The target is a BRCT domain of DNA topoisomerase 2-binding protein 1-A from Xenopus laevis.

Target sequence: APDDLLDGCRIYLCGFGGRKLDKLRKLINNGGGVRFNQLTGDVTHIIVGETDEELKQFLNKTQHRPYVLTVKWLLDSFAKGHLQPEEIYFH

Starting nanobody, numbered sequentially: EVQLVESGGGVVQPGGSLRLSCAASGFTFSNALMSWVRQAPGKGPEWVSWIIGKGGVKFYADSVKGRFTISRDNSKNTLYLQMNSLRPEDTALYYCATDEDFLSDKISSSQGTLVTVSS

This is the structural model for those sequences.
Amino acid sequence: APDDLLDGCRIYLCGFGGRKLDKLRKLINNGGGVRFNQLTGDVTHIIVGETDEELKQFLNKTQHRPYVLTVKWLLDSFAKGHLQPEEIYFH
Amino acid sequence: EVQLVESGGGVVQPGGSLRLSCAASGFTFSNALMSWVRQAPGKGPEWVSWIIGKGGVKFYADSVKGRFTISRDNSKNTLYLQMNSLRPEDTALYYCATDEDFLSDKISSSQGTLVTVSS
């Protein structure tokens, strides 16, 4: 079901603004995902619109690397009703 | 070319109901993000509800949740908003809008239909 599609996903949105960011936040919330406003070791998925220096530095320093994906992973997962394999959506 | 034409506005007493329709053309309707937006006198636009994708994932503003229902009929390329338990604060110009593609920042909207909720 859509309301638990993202159970267990702790998601950071990187490099989105405006309407696109608002739409993605609503989508994640509706799917039961947890949105993180800070890059921490607890993040499981980073969805990248625009990369920045903070992201690059985080990825260089972290021992537990989250998935770093395009937004299509999220959209396709909703469209199909189940999580898609992360490996084909690497950013 | 994207065209959106809405209808169904009018004057209704508090507690009443109205159904708005939005006929769409010029894009792939069944894949599009479709939304209803309202603008009360002297205020900025407020997204009321949106519906995305083939599966019909629906979202509502807290102010209308439980009272309004968005739906789509892909065979008629038509978006609907069923508005129940209307309140005076629902008075606004209502229009439909589409992003065509969820990732687009470009938005197309209809001209709007006035809904007045008044005793």

All structures and binding changes here are computed predictions, not laboratory measurements.

## Trial 1: S30D and D105N

In the binder's first loop, CDR1, S30 has no lasting target contact, while D105 in CDR3 only grazes target K20. The verdict on S30D with D105N is essentially unchanged predicted binding, so the starting design remains the incumbent.

Neither new residue holds a contact, but the pose shifts. Binder I52 gains target L75 and F78, while binder W50 loses target K26 and binder F59 loses target L27 and N30. These changes may roughly cancel.

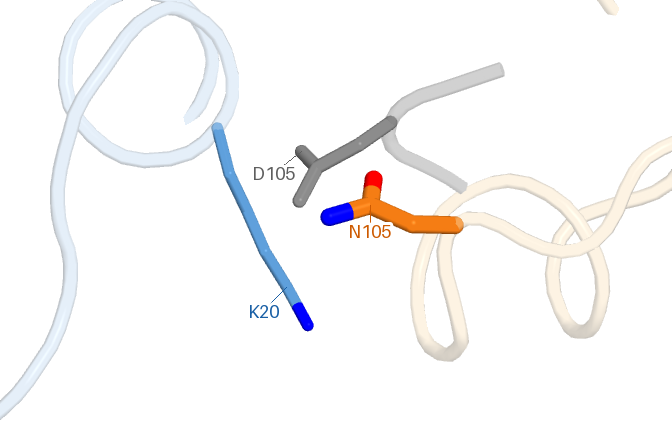
D105N beside target K20, with the old side chain gray, the new one orange and the target's residues blue. Dashes in these pictures mark polar contacts in a single prediction; the text follows the consensus of the predictions, so the two can differ.

## Trial 2: L33F and S104M

Binder L33 in CDR1 makes no steady contact, and S104 in CDR3 has a backbone hydrogen bond to target K23. The modelled effect of L33F with S104M is reduced engagement relative to the incumbent. The variant cannot be placed reliably. Either larger side chain could crowd the interface, but their effects cannot be separated.

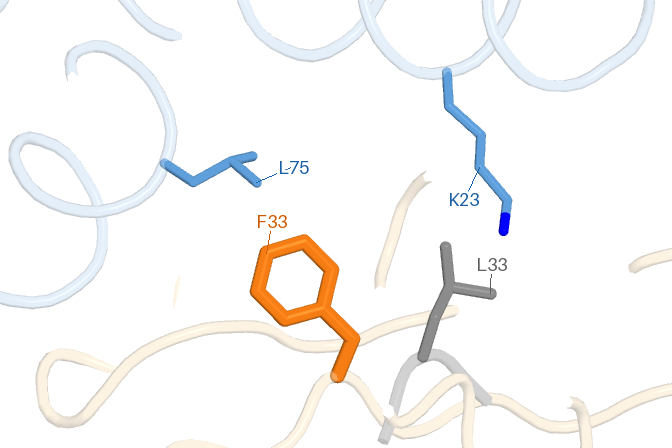
L33F with target K23 and L75.

## Trial 3: V57I and S104D

V57I enlarges a CDR2 residue with no stable contact, and S104D puts an acid where the binder's backbone bonds to target K23. What happens to predicted binding is that it goes down. No dependable pose emerges to explain why. Both pairs that replace S104 lose, which casts suspicion on that position without isolating it.

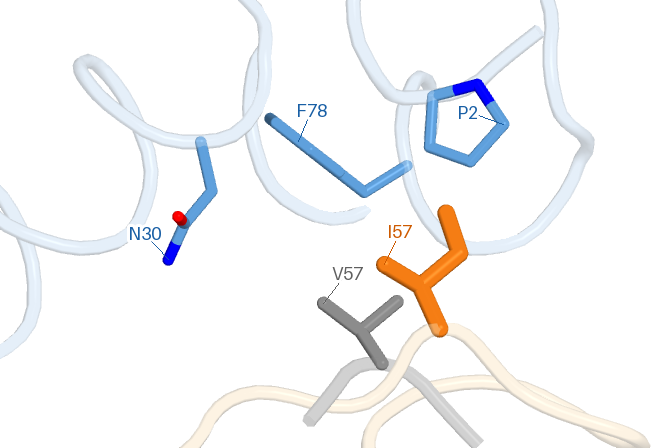
V57I with target P2, N30 and F78.

## Trial 4: F102I

Binder F102 in CDR3 rests against target K23, L24, L27 and L75, and its backbone hydrogen-bonds to that lysine. Think of F102I as a downgrade to predicted binding. The binder's placement becomes uncertain. A smaller, branched side chain probably cannot cover this leucine-rich helical patch as the ring does.

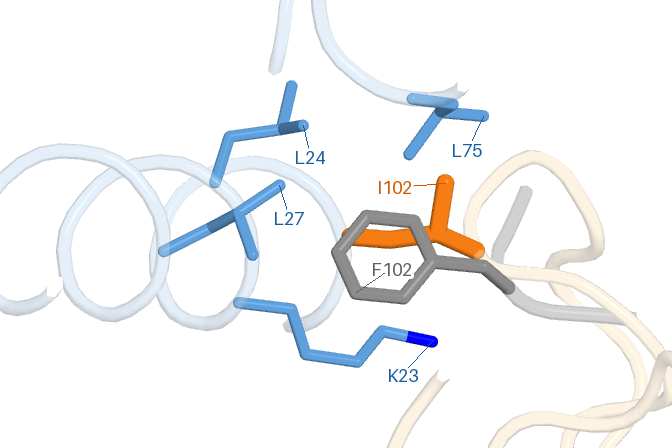
F102I among target K23, L24, L27 and L75.

## Trial 5: D99I

Binder D99, early in CDR3, forms salt bridges with target R19 and K23. The verdict on D99I is reduced binding in the prediction, with no trustworthy pose. Isoleucine cannot pair with either positive charge, which is the likely cost.

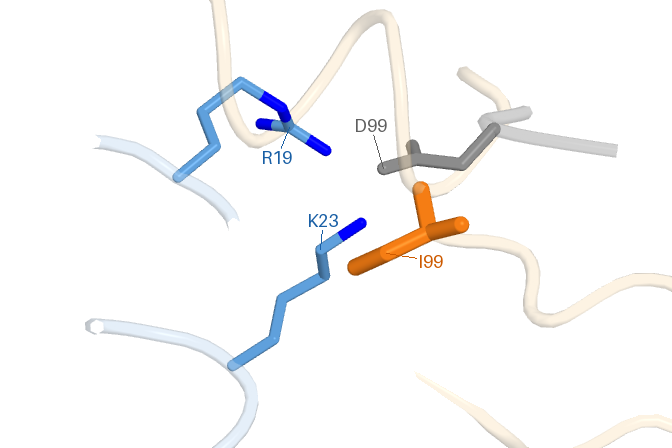
D99I overlaid on the earlier pose, with target R19 and K23.

## Trial 6: L33Q

L33Q makes a CDR1 position polar where leucine has no consistent target contact. Its computed effect is weaker engagement than the incumbent's. No clear pose results, and the old contacts do not explain the loss. Leucine may help support the neighboring binder loops.

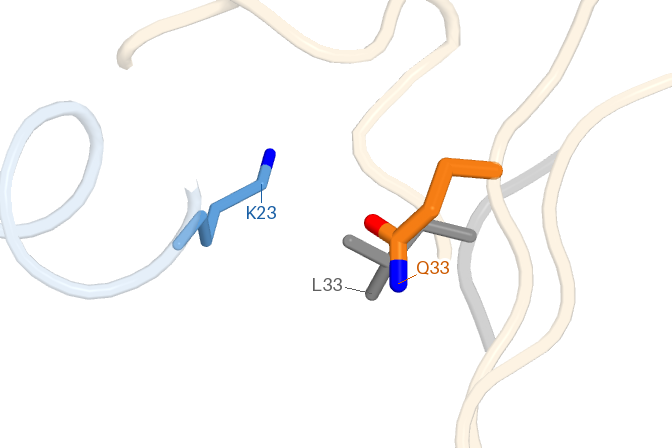
L33Q near target K23.

## Trial 7: D101T and F102D

In CDR3, D101 only brushes target K23, whereas binder F102 covers that lysine and the target's leucine patch. With D101T and F102D together, predicted binding falls, and the complex has no reliable arrangement. A charge facing leucines is a plausible cause, consistent with a need for the ring, though D101T may contribute.

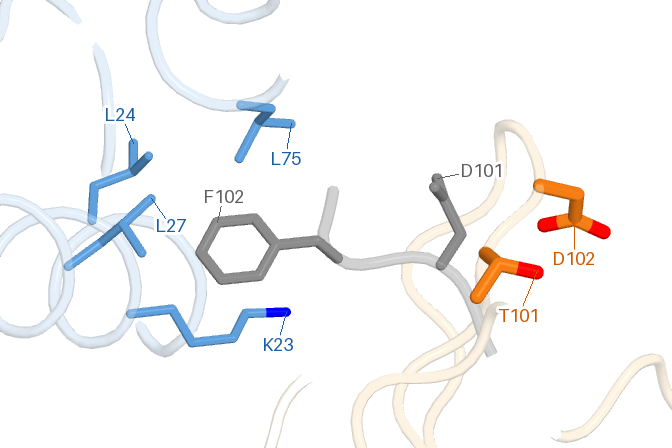
D101T and F102D overlaid on the earlier pose, with target K23, L24, L27 and L75.

## Trial 8: D105Y

Binder D105 makes only glancing contact with target K20. Think of D105Y as a step down in expected binding. The variant finds no convincing pose. Since asparagine is tolerated here alongside S30D, tyrosine's bulk seems a likelier problem than the lost charge alone.

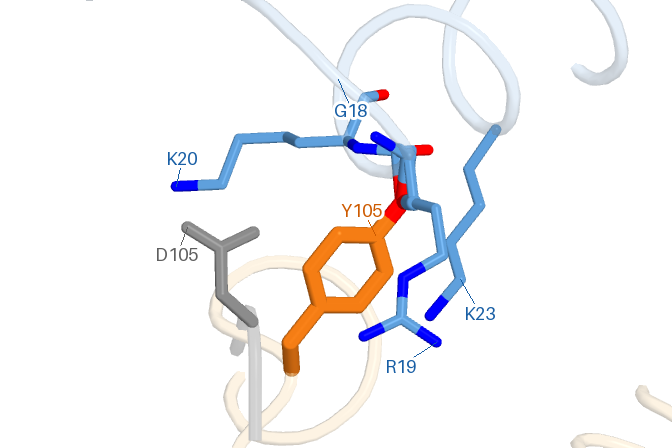
D105Y with target G18, R19, K20 and K23.

## Trial 9: F59Q

Binder F59, on the strand leaving CDR2, lies against target L27 and N30. The verdict on F59Q is weaker modelled binding. Its placement is unresolved, perhaps because a polar amide is a poor substitute for a nonpolar surface against the target's leucine.

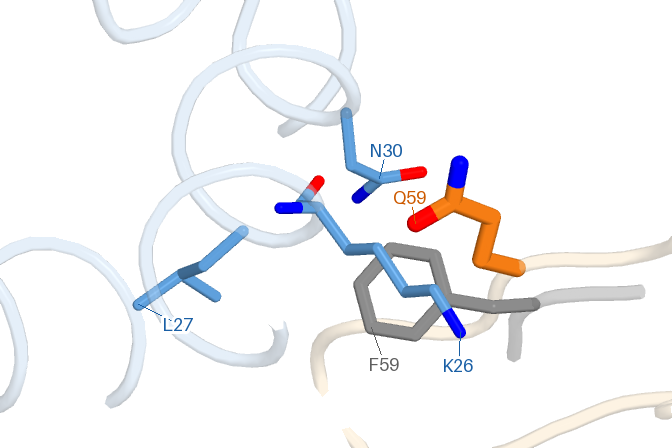
F59Q with target K26, L27 and N30.

## Trial 10: F59R

F59R trades the same ring, which touches target L27 and N30, for a long, positive side chain. The predicted effect is reduced engagement compared with the incumbent. Again there is no dependable pose. Arginine probably suits the leucine poorly and may also be repelled by nearby target K26.

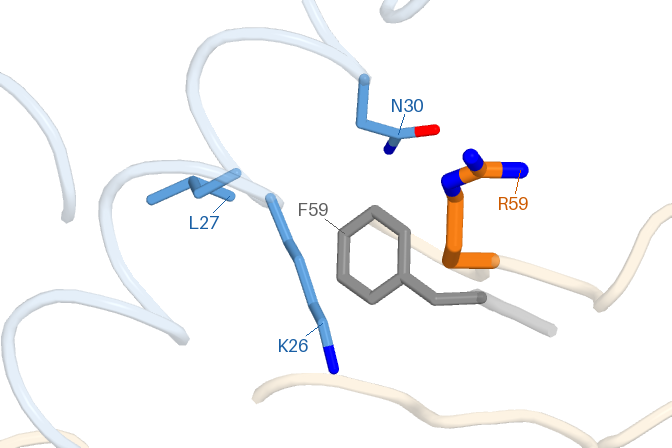
F59R with target K26, L27 and N30.

## Trial 11: G55S and F59I

Binder G55 in CDR2 has no lasting contact, and binder F59 meets target L27 and N30. What happens with G55S and F59I is that predicted binding goes up, and this variant becomes the incumbent.

The new S55 touches target A79, while I59 sits against target N30 and F78. Isoleucine keeps the position nonpolar, and both swaps reach the target helix bearing F78 and A79. That may explain the gain, but neither swap can take sole credit.

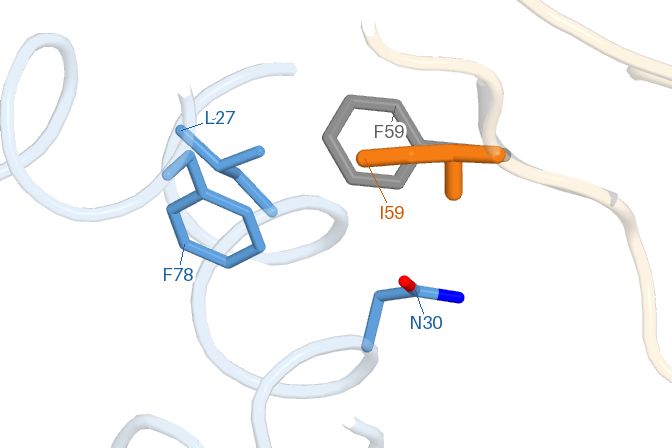
F59I with target L27, N30 and F78, the earlier binder overlaid on the variant's pose.

## Trial 12: I107Q

Binder I107, late in CDR3, leans on target R19. Think of I107Q as an upgrade to modelled binding, and it joins the incumbent.

Glutamine keeps that contact. Binder D105 gains a backbone hydrogen bond to target R19 and packing against target K20, while binder D99 stops packing against target K23 but retains its salt bridges. A polar side chain may suit this charged edge better and let the loop settle.

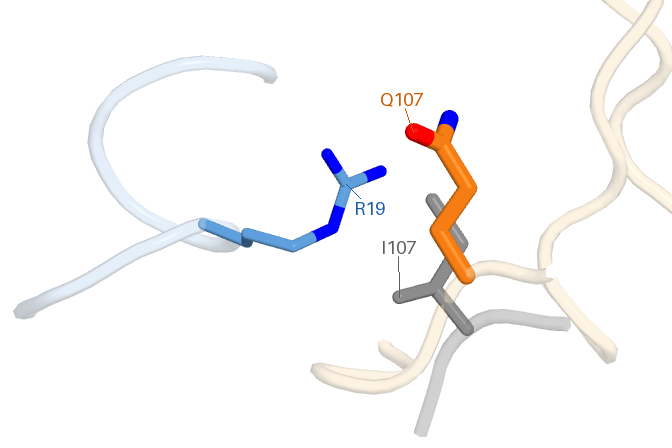
I107Q beside target R19.

## Trial 13: S55I and D99E

Binder S55 touches target A79, and binder D99 pairs with target R19 and K23. The verdict on S55I with D99E is greatly reduced predicted binding, so neither is kept.

Both new residues retain those partners, and E99 adds packing against target K23. Elsewhere, binder W50 loses target L27, binder I59 loses target F78, and binder D105 loses its backbone bond to target R19. Either larger side chain may keep its own contacts by displacing its neighbors.

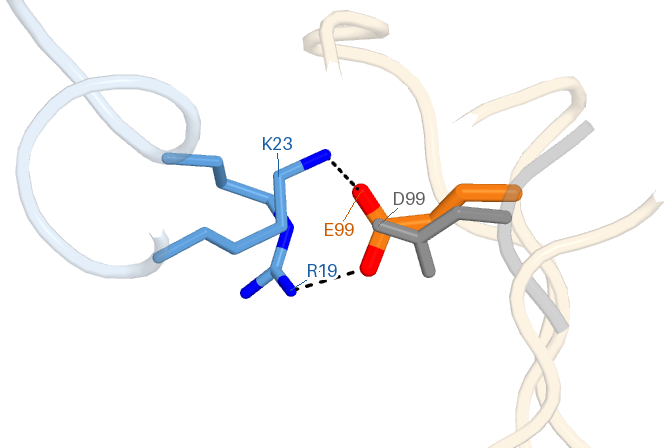
D99E with target R19 and K23.

## Trial 14: W50Y

In the incumbent, W50 at the start of CDR2 presses against target K23, K26 and L27. The computed effect of W50Y is improved engagement, and the swap is carried forward.

Tyrosine still meets target K23 and K26 and adds a hydrogen bond to the K23 backbone. Binder L33, V57 and I59 gain contacts with target K23, F78 and K26, respectively, although I59 leaves target F78 and binder D105 loses its backbone bond to target R19. The smaller ring probably allows a closer fit, anchored by its hydroxyl.

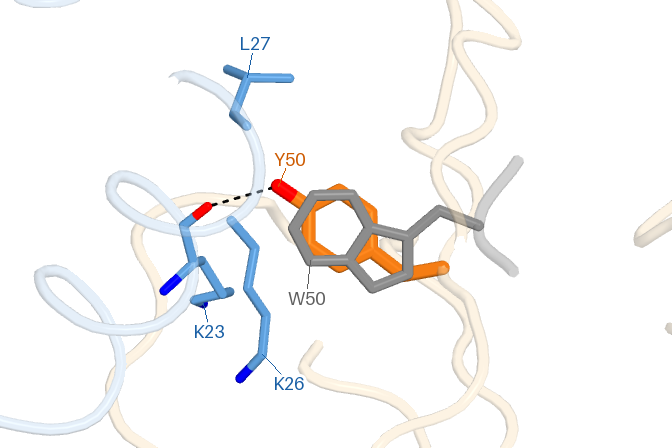
W50Y with target K23, K26 and L27.

## Trial 15: I59Q

Binder I59 now lies across target K26, L27 and N30. With I59Q, expected binding drops sharply, and the incumbent stands. No credible pose remains. Glutamine loses here in both backgrounds, suggesting a need for nonpolar packing.

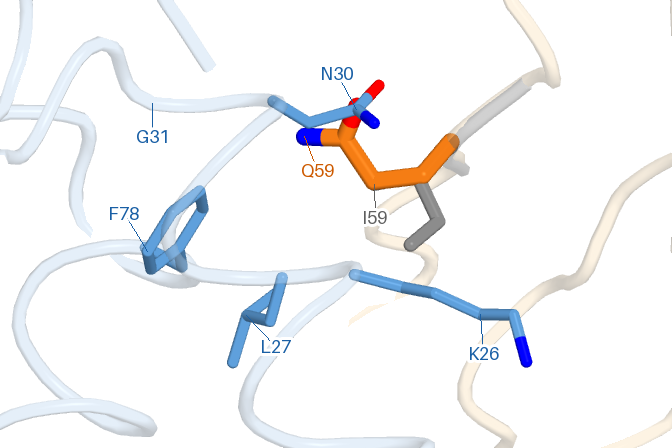
I59Q overlaid on the earlier pose, with target K26, L27, N30 and F78.

## Trial 16: I59F

I59F restores the original ring where isoleucine contacts target K26, L27 and N30. Think of it as a downgrade to predicted binding, so isoleucine stays.

The ring meets target P2, N30 and F78, and binder L103 gains target K20 and L75. Binder Y50 now hydrogen-bonds to target N30 but loses its bond and packing with target K23, which binder L33 also leaves. The ring seems to pull the binder off that lysine. This isolates a preference for isoleucine over phenylalanine, at least in this background.

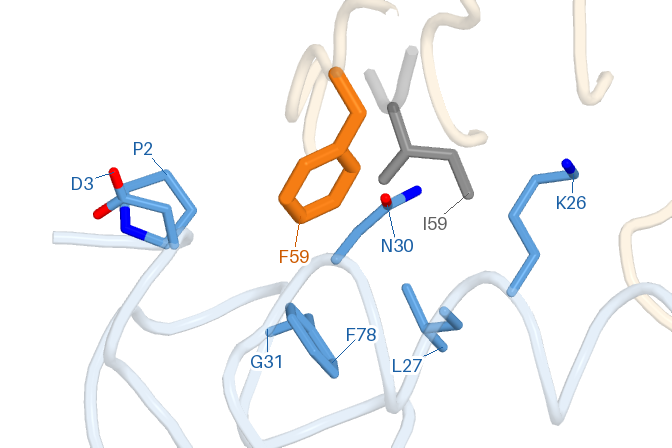
I59F with target P2, K26, L27, N30 and F78.

## Trial 17: I59L

I59L moves the branch point of the side chain spanning target K26, L27 and N30. The verdict is reduced binding in the model, and the incumbent is retained. Leucine keeps target L27 and N30 but misses K26, and binder Y50 loses its bond to the target K23 backbone. Shape appears to matter even at equal size.

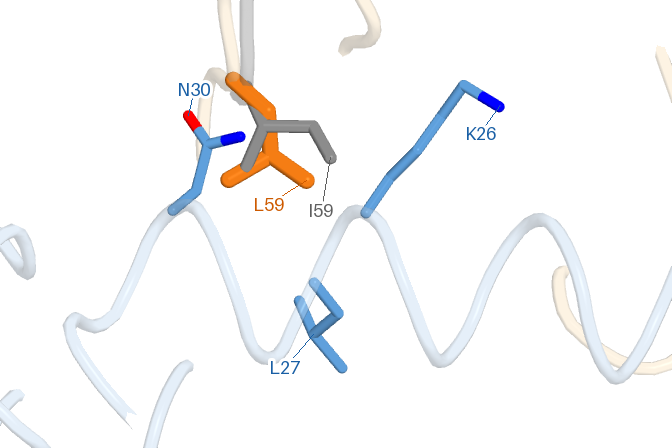
I59L with target K26, L27 and N30.

## The resulting design

The best design carries W50Y, G55S, F59I and I107Q. It is predicted to bind far better than the start, with moderate confidence in the modelled interface.

Final sequence: EVQLVESGGGVVQPGGSLRLSCAASGFTFSNALMSWVRQAPGKGPEWVSYIIGKSGVKIYADSVKGRFTISRDNSKNTLYLQMNSLRPEDTALYYCATDEDFLSDKQSSSQGTLVTVSS

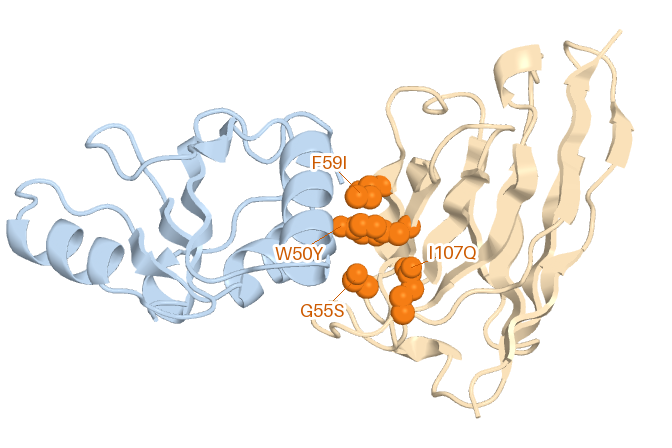
The whole final complex, with the target pale blue, the binder pale orange and the side chains changed from the start as orange spheres.

The predictions favor a binder organized around target K23. On the binder, F102 covers this lysine and target L24 and L75, the backbones of F102 and S104 hydrogen-bond to it, and D99 forms salt bridges with it and target R19. That argues for an aromatic ring at 102 and aspartate at 99. Tyrosine at binder position 50 adds a bond to the lysine's backbone, with leucine at 33 packing alongside.

At binder position 59, facing target K26, L27 and N30, the predictions prefer nonpolar, beta-branched isoleucine. Glutamine is favored over isoleucine at 107, beside target R19, while binder D105 pairs with target K20. Binder S55, V57 and L103 cover target A79, F78 and V71, respectively, though their separate contributions are untested.

The predictions disfavor polar or charged residues at binder position 59, and even leucine or phenylalanine there in the final background. They also disfavor losing the ring at 102 or the acid at 99, glutamine at 33 and tyrosine at 105. Replacing S104 or enlarging S55 or D99 deserves caution, although that evidence comes only from paired swaps.